Step by step: redesigning a minibinder against D-alanyl-D-alanine dipeptidase

The target is D-alanyl-D-alanine dipeptidase, from the Bacteroidota/Chlorobiota group of bacteria.

Target sequence: MLVNLKDYIPDLLTDVRYATVNNFTKQILYPNDTLRARRVVAVRLAQVQKQARKDGYQIKVFDAYRPLSVQKLMWSIVPDERYVADPAKGSRHNRGCAVDLTLCDSSGAELDMGSAYDEFTERSSITFLELPDETLANRRRLASYMHANGFSVLPTEWWHFDVNGWEQFAILDE

Starting binder sequence: MDVFDELDFEELIEIAAEYLQTQDLYDEFVRYVRRLRRGERPEEVLEEFRRFLRRNERELRRHAEEYLRDRRRGEARRR

A model of the two together, with the target as the first chain:
Amino acid sequence: MLVNLKDYIPDLLTDVRYATVNNFTKQILYPNDTLRARRVVAVRLAQVQKQARKDGYQIKVFDAYRPLSVQKLMWSIVPDERYVADPAKGSRHNRGCAVDLTLCDSSGAELDMGSAYDEFTERSSITFLELPDETLANRRRLASYMHANGFSVLPTEWWHFDVNGWEQFAILDE
Amino acid sequence: MDVFDELDFEELIEIAAEYLQTQDLYDEFVRYVRRLRRGERPEEVLEEFRRFLRRNERELRRHAEEYLRDRRRGEARRR
Repeated sequence: MLVNLKDYIPDLLTDVRYATVNNFTKQILYPNDTLRARRVVAVRLAQVQKQARKDGYQIKVFDAYRPLSVQKLMWSIVPDERYVADPAKGSRHNRGCAVDLTLCDSSGAELDMGSAYDEFTERSSITFLELPDETLANRRRLASYMHANGFSVLPTEWWHFDVNGWEQFAILDE
Repeated sequence: MDVFDELDFEELIEIAAEYLQTQDLYDEFVRYVRRLRRGERPEEVLEEFRRFLRRNERELRRHAEEYLRDRRRGEARRR
């Protein structure tokens, strides 16, 4: 079952680029900016937000559940596995088990993470360590909140996290 | 032979980063990677880095063994 993230995190900042033309496909892929995920994701992400708030930070979510039909549309526009997971295999986003997010200060300003959301370059990898110490610390802070709450980072994308145990959840097209 | 000796520099970084990003040893890890990528005494620094990894965590060895198993089967880590 998918739930609305804002029902669990009422103060959640979002920037749902796939509900706008401001994304790598240059097309509106979602009918609205509502973000959904598996209940376990929403519950754990609420704990991430609570922990971040204690330290004077907050999260901003770019994407979460992505219907398989939208994955197929993305693939039809950009048939390139460097950018889009092959819909025949599906994406952890299609299972409702992935979130793309960044960390913001208390005012809602995004911290410098060293590369932009959906920047498909080597700079976006957590193995790219030729960044300012403060930038690495920002990435580390986000990763620490997420790890403590049962998520794991996709090493090539500093913004992408999967809930542990995602394998047990089916691919969806809701 | 120690599993860390079978891996090149970039493979060691990939295995280590996912685990160490959230650990107390992160700053030391970053310093080794920066030295290696600058070309600072590459053979000597690489051996120091391998010793650093060996001294630290059972988890790092477990991840390295898994990586080598997947590499021998022709599998690459995928997102």

Every structure and every binding outcome below is a computational prediction; no experimental measurements were used.

Step 1. The first reference is the starting design. What happens if the binder's T22, near the end of helix 1, becomes leucine while R62 on helix 3 becomes glutamate (T22→L + R62→E)?
Result: the pair ranks far worse, and the reference stays. T22 packs against the target's A143 and S144; L22 keeps both and adds H147. Neighboring Q21, however, loses its contact with A143. Position 62 has no steady target contact before or after. The contacts don't account for so large a drop, and the two substitutions can't be separated.

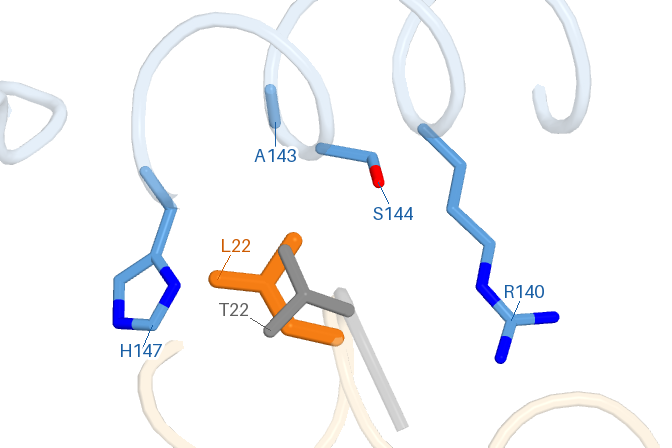
Close-up of T22→L, with the old side chain in gray, the new one in orange, and the target's R140, A143, S144 and H147 in blue. Throughout, dashed lines are the polar contacts of just the one model drawn; a bond that most other predictions lack is treated as absent in the text.

Step 2. What if T22 is trimmed instead of enlarged, with serine as the only substitution (T22→S)?
Result: this is predicted to weaken binding, so the reference is unchanged. Threonine's contacts with the target's A143 and S144 disappear, and S22 rests against H147 instead. Serine lacks threonine's methyl group, so a plausible reason is that it has too little nonpolar surface to cover the small residues there.

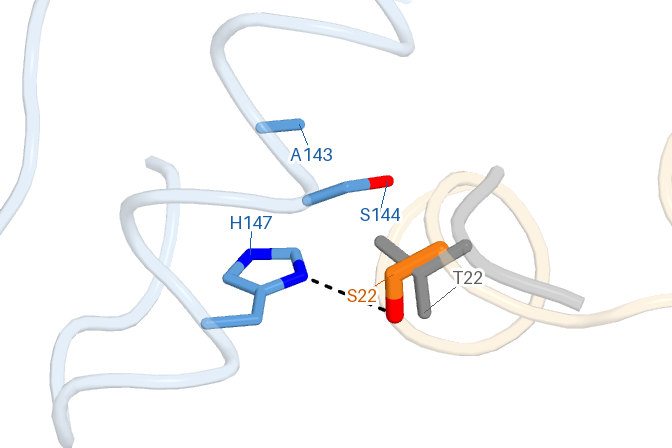
Close-up of T22→S beside the target's A143, S144 and H147.

Step 3. Next door is Q23, in the loop after helix 1. Can it be swapped for a large aromatic residue (Q23→F)?
Result: the variant ranks worse and is not kept. In both versions, residue 23 uses its backbone to hydrogen-bond the target's R140, so that link survives. The phenylalanine side chain gains no recorded partner on the target. Perhaps a bulky, greasy ring with nothing to cover is a cost here, but the contacts alone don't settle it.

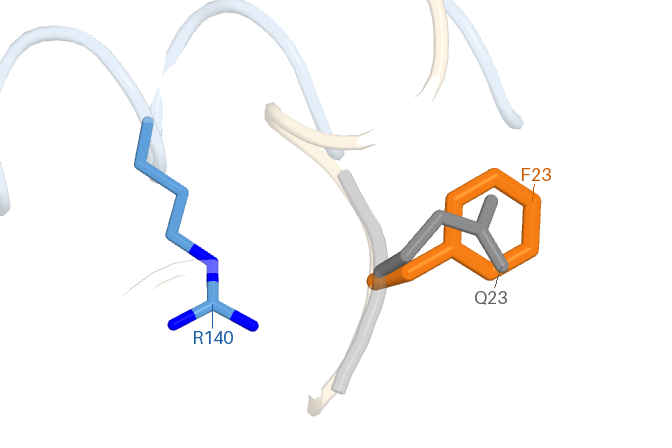
Close-up of Q23→F beside the target's R140.

Step 4. Two helix 1 positions change together: E18 becomes methionine and Q21 becomes glutamate (E18→M + Q21→E). Does the binder gain from one more greasy residue and one more acid?
Result: the combination is predicted to impair binding, and the reference stands. M18 does settle against the target's V153, where E18 made only glancing contact. But Q21 had packed on I126, R140 and A143, and E21 keeps only its backbone hydrogen bond to R140. T22 also loses A143. The lost packing may outweigh the gain at V153, though the pair hides each substitution's share.

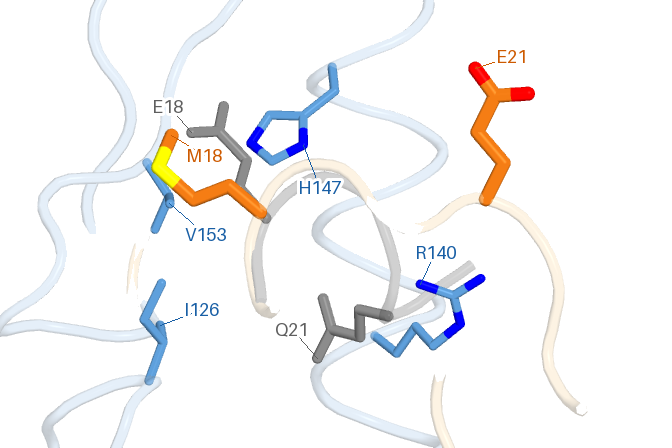
Close-up of E18→M and Q21→E, with the target's I126, R140, H147 and V153.

Step 5. F29 sits on helix 2. Can histidine, a smaller and more polar ring, take its place (F29→H)?
Result: this single substitution ranks far worse, so F29 remains. In the reference, F29 packs on the target's L129. With histidine, the model no longer places the residue reliably. L129 is purely nonpolar, so a likely reason is that it favors a greasy ring over a polar one.

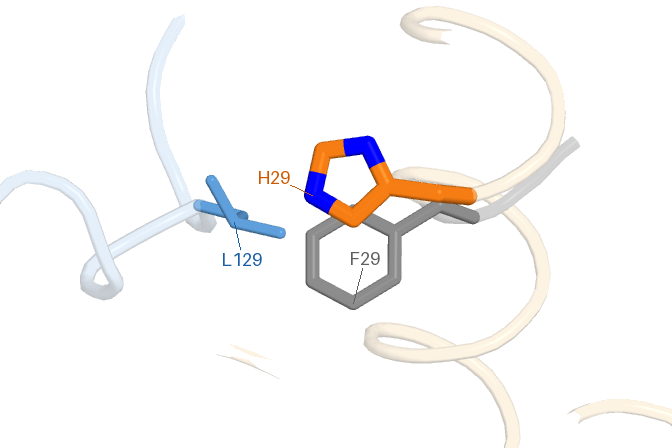
Close-up of F29→H beside the target's L129.

Step 6. What about a flexible, uncharged polar side chain at the same position (F29→Q)?
Result: again, a large predicted loss, and the reference carries on. The contact with the target's L129 is gone, and Q29 has no dependable position in the model. Glutamine is neither aromatic nor greasy, which fits the inference from histidine: polarity seems poorly matched to leucine here.

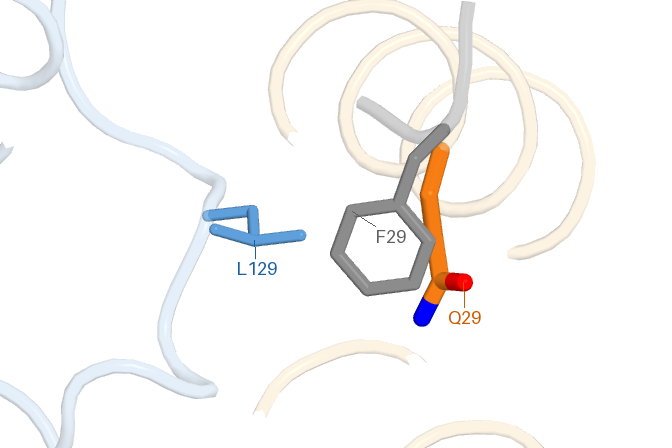
Close-up of F29→Q beside the target's L129.

Step 7. Now two distant positions: I13 on helix 1 becomes asparagine, and R79, the last residue of the chain, becomes serine (I13→N + R79→S). How much do these ends of the interface matter?
Result: the double variant ranks far worse and is dropped. I13 had packed on the target's T127, while R79 only grazed E81, R82, R92, L154 and E157. Neither replacement is placed with confidence. Losing a nonpolar side chain at position 13 is a reasonable suspect, but the pairing leaves that unproven.

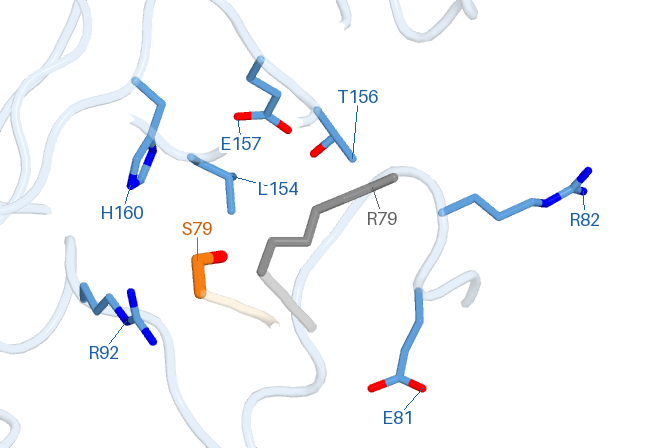
Close-up of R79→S, with the target's E81, R82, R92, L154, T156, E157 and H160.

Step 8. Q21 on helix 1 becomes methionine, similar in length but nonpolar, while E75 in the C-terminal loop becomes tyrosine (Q21→M + E75→Y). Do these two help?
Result: the pair is predicted to improve binding and becomes the new reference. M21 still packs on the target's I126 and A143 and keeps its backbone hydrogen bond to R140. E75 had no steady partner; Y75 packs on W166 and E167. Nearby, the binder's E14 gains P155 and R78 gains R82. An aromatic ring suits W166, which may explain part of the gain, but credit is shared.

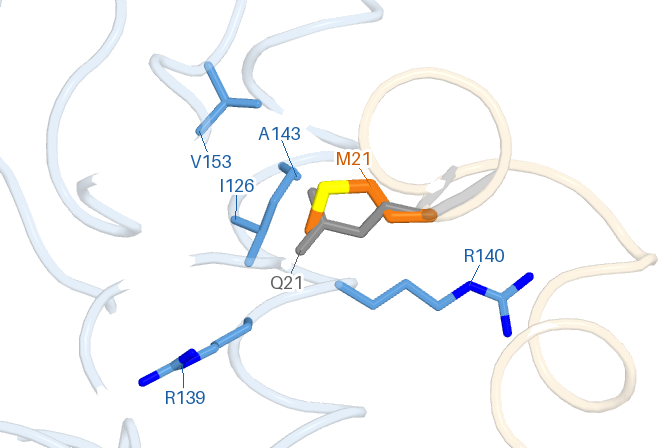
Close-up of Q21→M, with the target's I126, R139, R140, A143 and V153.

Step 9. The target's R140 is positively charged. Would two adjacent acids near it pay off (T22→E + Q23→E)?
Result: no; this ranks far worse, and the reference from step 8 stays. T22's packing on the target's A143, S144 and H147 is lost, as is Q23's backbone hydrogen bond to R140. Both glutamates only brush R140, with no salt bridge recorded. E18 picks up V153, which doesn't rescue the design. Opposite charge nearby seems not to replace the lost contacts.

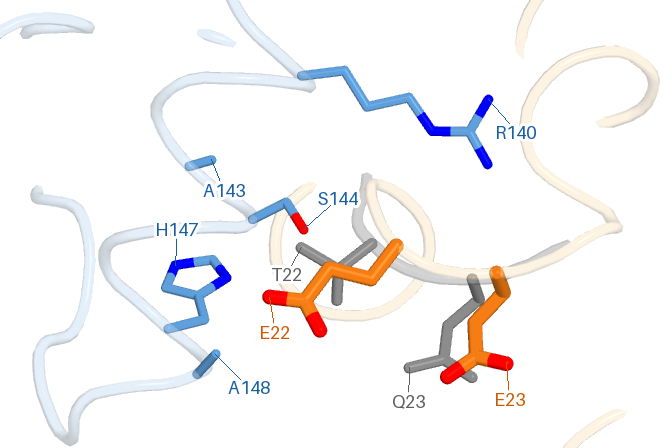
Close-up of T22→E and Q23→E, with the target's R140, A143, S144, H147 and A148.

Step 10. If methionine fits at position 21, does a much larger nonpolar residue fit too? Here M21 becomes tryptophan, and R77 in the C-terminal loop becomes histidine (M21→W + R77→H).
Result: the pair is predicted to weaken binding severely, and M21 and R77 stay. M21's packing on the target's I126 and A143 and its backbone bond to R140 give way to a residue the model can't place firmly. R77 had sat near R92, a like charge, yet relieving that brings no visible benefit. Tryptophan may simply be too big, though R77→H could contribute.

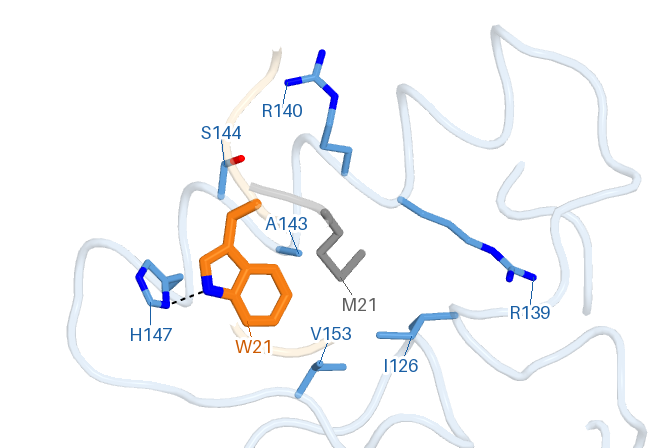
Close-up of M21→W, with the target's I126, R139, R140, A143, S144, H147 and V153.

Step 11. V30 on helix 2 grows by one carbon to leucine, and R77 switches charge to aspartate (V30→L + R77→D). Do a bigger greasy contact and an opposite charge help?
Result: the variant ranks far worse, despite looking richer in contacts. L30 keeps the target's L129 and adds L136. D77 forms a salt bridge with R95 and packs on S91, R92 and W166. The one recorded loss is a hydrogen bond from the binder's R34 to the backbone of L131. That seems too little to explain the drop, so the cause remains open. The reference is unchanged.

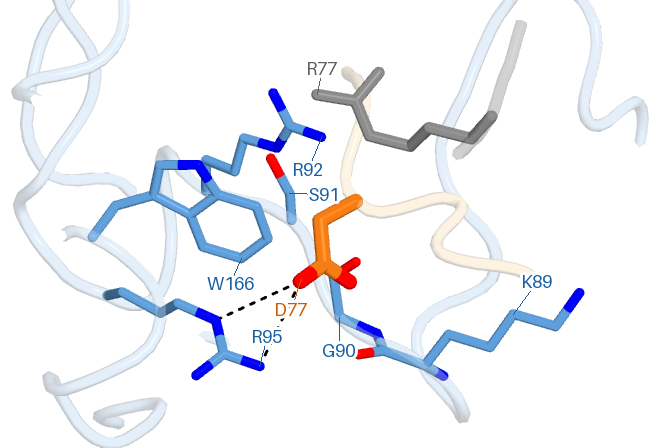
Close-up of R77→D, with the target's K89, G90, S91, R92, R95 and W166.

Step 12. On helix 2, V33 shrinks to alanine and R37 becomes lysine, which keeps the positive charge (V33→A + R37→K). Is charge enough at 37, and is a small side chain enough at 33?
Result: together they are predicted to impair binding greatly, and neither is kept. V33 had packed on the target's L129, and R37's side chain had hydrogen-bonded the backbone of T127. Both replacements lose a reliable position. Alanine offers less nonpolar surface, and lysine has fewer hydrogen-bonding groups than arginine; either could be responsible.

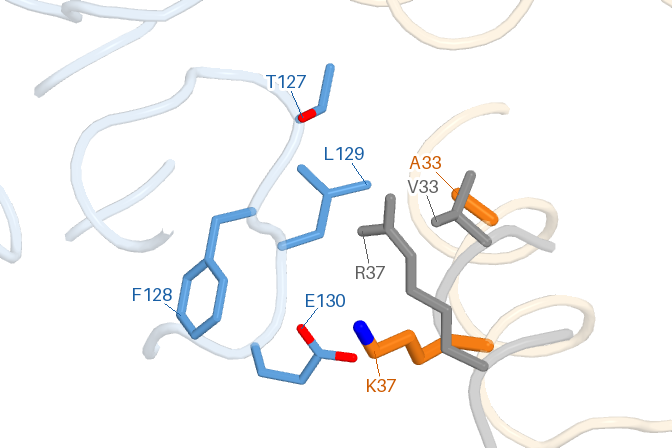
Close-up of V33→A and R37→K, with the target's T127, F128, L129 and E130.

Step 13. Two more helix 2 residues change: Y26 becomes aspartate and R34 becomes threonine (Y26→D + R34→T). Can smaller side chains do their jobs?
Result: this ranks far worse, and the reference holds. Y26 had packed on the target's R140. R34 had hydrogen-bonded the backbone of L129 and L131 and paired its charge with D133. Neither new residue is confidently placed. Threonine is short and uncharged, so it can't replace arginine's salt bridge, a probable part of the loss.

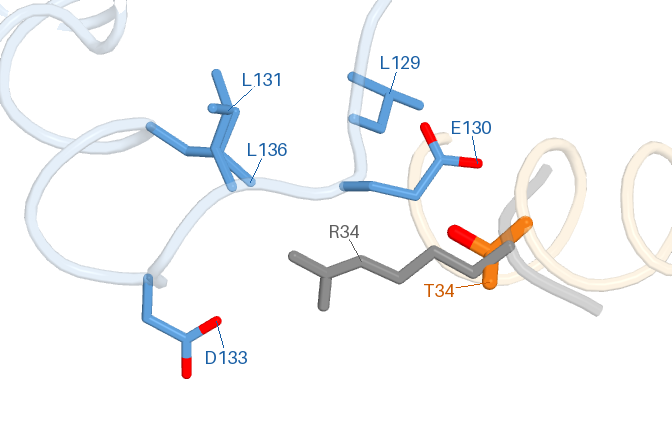
Close-up of R34→T, with the target's L129, E130, L131, D133 and L136.

Step 14. Position 21 again, now with a ring that carries a hydroxyl, alongside asparagine at position 37 (M21→Y + R37→N). Does tyrosine succeed at 21?
Result: the double variant is predicted to bind far more weakly, so the reference remains. M21's contacts with the target's I126, A143 and R140 are lost, as is R37's hydrogen bond to the backbone of T127. Neither newcomer has a trustworthy position. A bulky ring at 21 and a short, neutral side chain at 37 are both suspects.

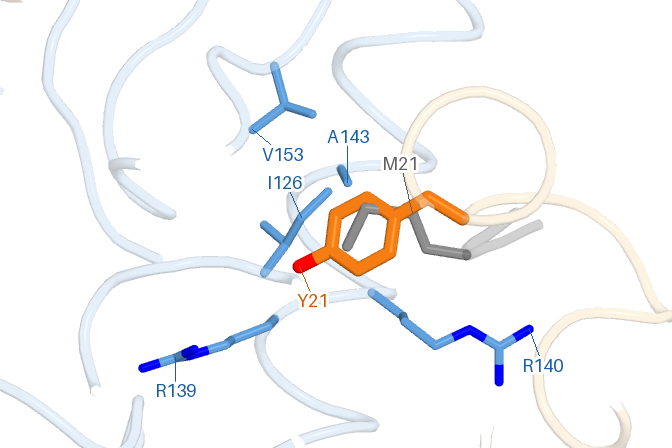
Close-up of M21→Y, with the target's I126, R139, R140, A143 and V153.

Step 15. F4, in the N-terminal loop, becomes leucine, and E66 on helix 3 becomes arginine (F4→L + E66→R). Neither position has a steady target contact in the reference; can either gain one?
Result: the pair ranks better and becomes the new reference. R66 hydrogen-bonds the target's S152, while L4 still touches nothing steadily. R79 also gains a side-chain hydrogen bond to the backbone of Y83 and a backbone one to E157. The new bonds plausibly help, but F4→L can't be excluded as a contributor.

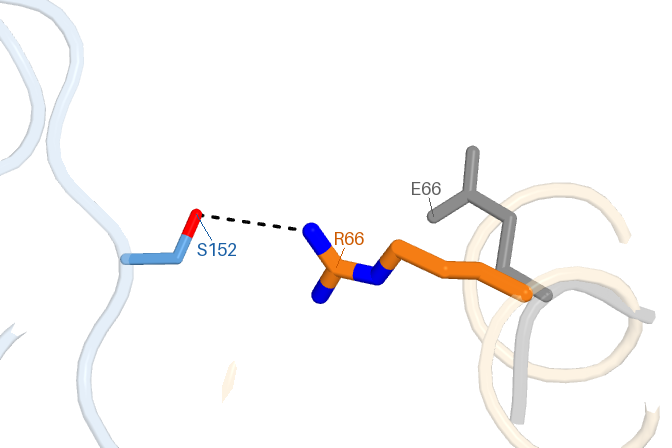
Close-up of E66→R beside the target's S152.

Step 16. D70 on helix 3 lies close to the target's E167, so two negative charges face each other. What does tyrosine do there, as the only substitution (D70→Y)?
Result: it is predicted to strengthen binding, and Y70 joins the reference. It packs on W166 and E167 and hydrogen-bonds both. R78 also gains packing on T156, and R79 a backbone hydrogen bond to the target's R66. Removing a like-charge clash and adding an aromatic ring beside a tryptophan is a sensible explanation.

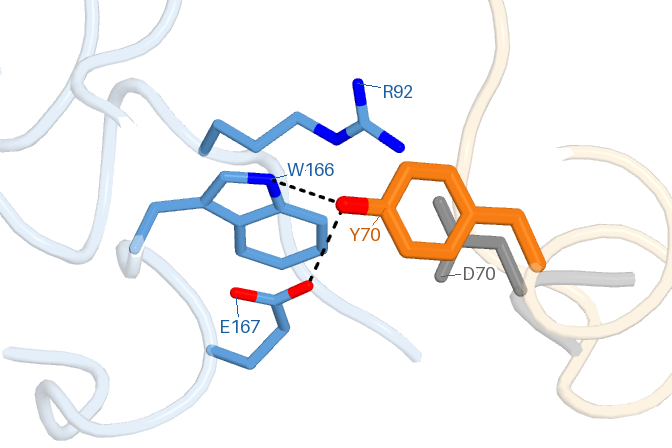
Close-up of D70→Y, with the target's R92, W166 and E167.

Step 17. Y26 on helix 2 loses only its hydroxyl, becoming phenylalanine, while R37 becomes glutamine (Y26→F + R37→Q). Is the aromatic ring sufficient, and can a neutral side chain serve at 37?
Result: the combination ranks far worse and is set aside. F26 still packs on the target's R140 and even adds L129. Q37, by contrast, has no steady contact, so the hydrogen bond to the backbone of T127 is gone. That points toward position 37 as the likelier culprit, without proving it.

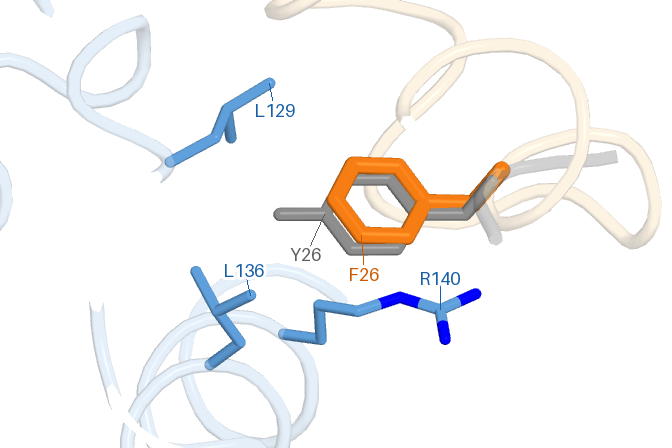
Close-up of Y26→F, with the target's L129, L136 and R140.

Step 18. Position 70 returns to aspartate, and R79 at the chain's end reverses its charge to glutamate (Y70→D + R79→E). Does the new acid change the balance?
Result: the variant ranks about level with the reference, which is therefore kept. D70 again sits near the target's E167, giving up Y70's contacts with W166 and E167. R79's salt bridge with D118 is exchanged for one between E79 and R92, with packing on S91, R92, L154 and H160. The new contacts may offset the lost ones, but a near tie can't show how much each matters.

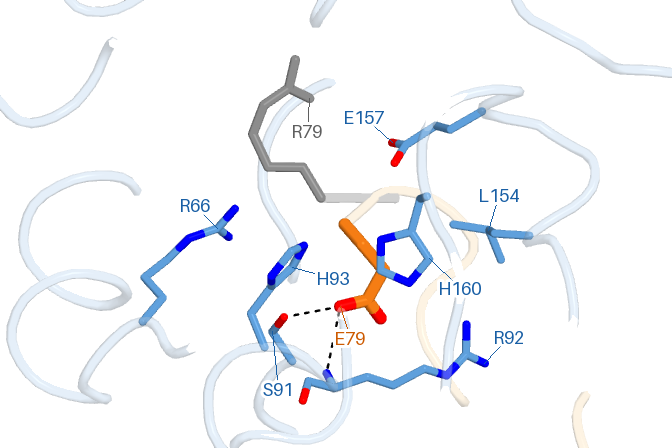
Close-up of R79→E, with the target's R66, S91, R92, H93, L154, E157 and H160.

The best design overall is the reference from step 16. It carries F4→L, Q21→M, E66→R, D70→Y and E75→Y, and is predicted to bind far better than the start.

Final binder sequence: MDVLDELDFEELIEIAAEYLMTQDLYDEFVRYVRRLRRGERPEEVLEEFRRFLRRNERELRRHAERYLRYRRRGYARRR

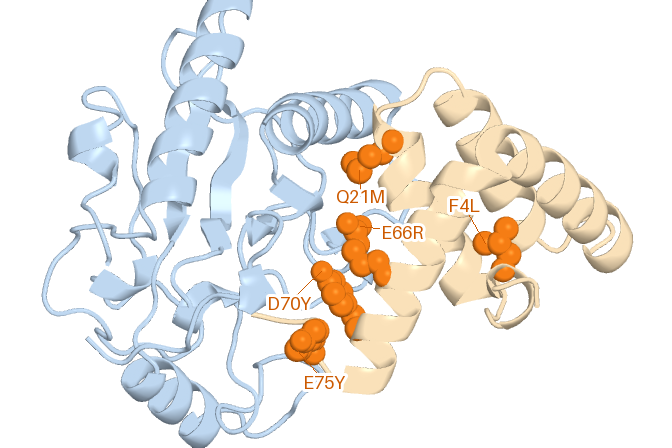
The whole final complex, with the target in pale blue, the binder in pale orange, and the side chains that differ from the start as orange spheres.

What does this target want from a binder? The predictions favor a greasy strip on helix 2 facing the target's L129. F29 is the clearest case: both polar replacements, each tested alone, rank far worse. V30 and V33 face the same leucine, but they were changed only alongside other residues, so keeping them is the cautious choice.

On helix 1, position 21 favors a slim, nonpolar side chain such as methionine against I126 and A143. Glutamate, tryptophan and tyrosine all fared worse there, though always with a partner substitution. T22 is best left alone: serine by itself ranks worse, and leucine and glutamate did so in pairs. Q23 is also best kept.

Arginine is favored at 37, where lysine, asparagine and glutamine each appeared in a far worse pair, and probably at 34, near the backbone of L129 and L131. At the other end of the interface, the target's W166 and E167 favor an aromatic residue: Y70 has support from a single substitution, Y75 only from a pair. Arginine at 66, reaching S152, is promising on the same shared evidence. The chain's end seems more tolerant, since glutamate at 79 came out level in a pair, although serine there belonged to a poor one.

What to avoid, then, is polar side chains against L129, bulky rings at position 21, and acids beside E167. Extra contacts are no guarantee either, as step 11 shows.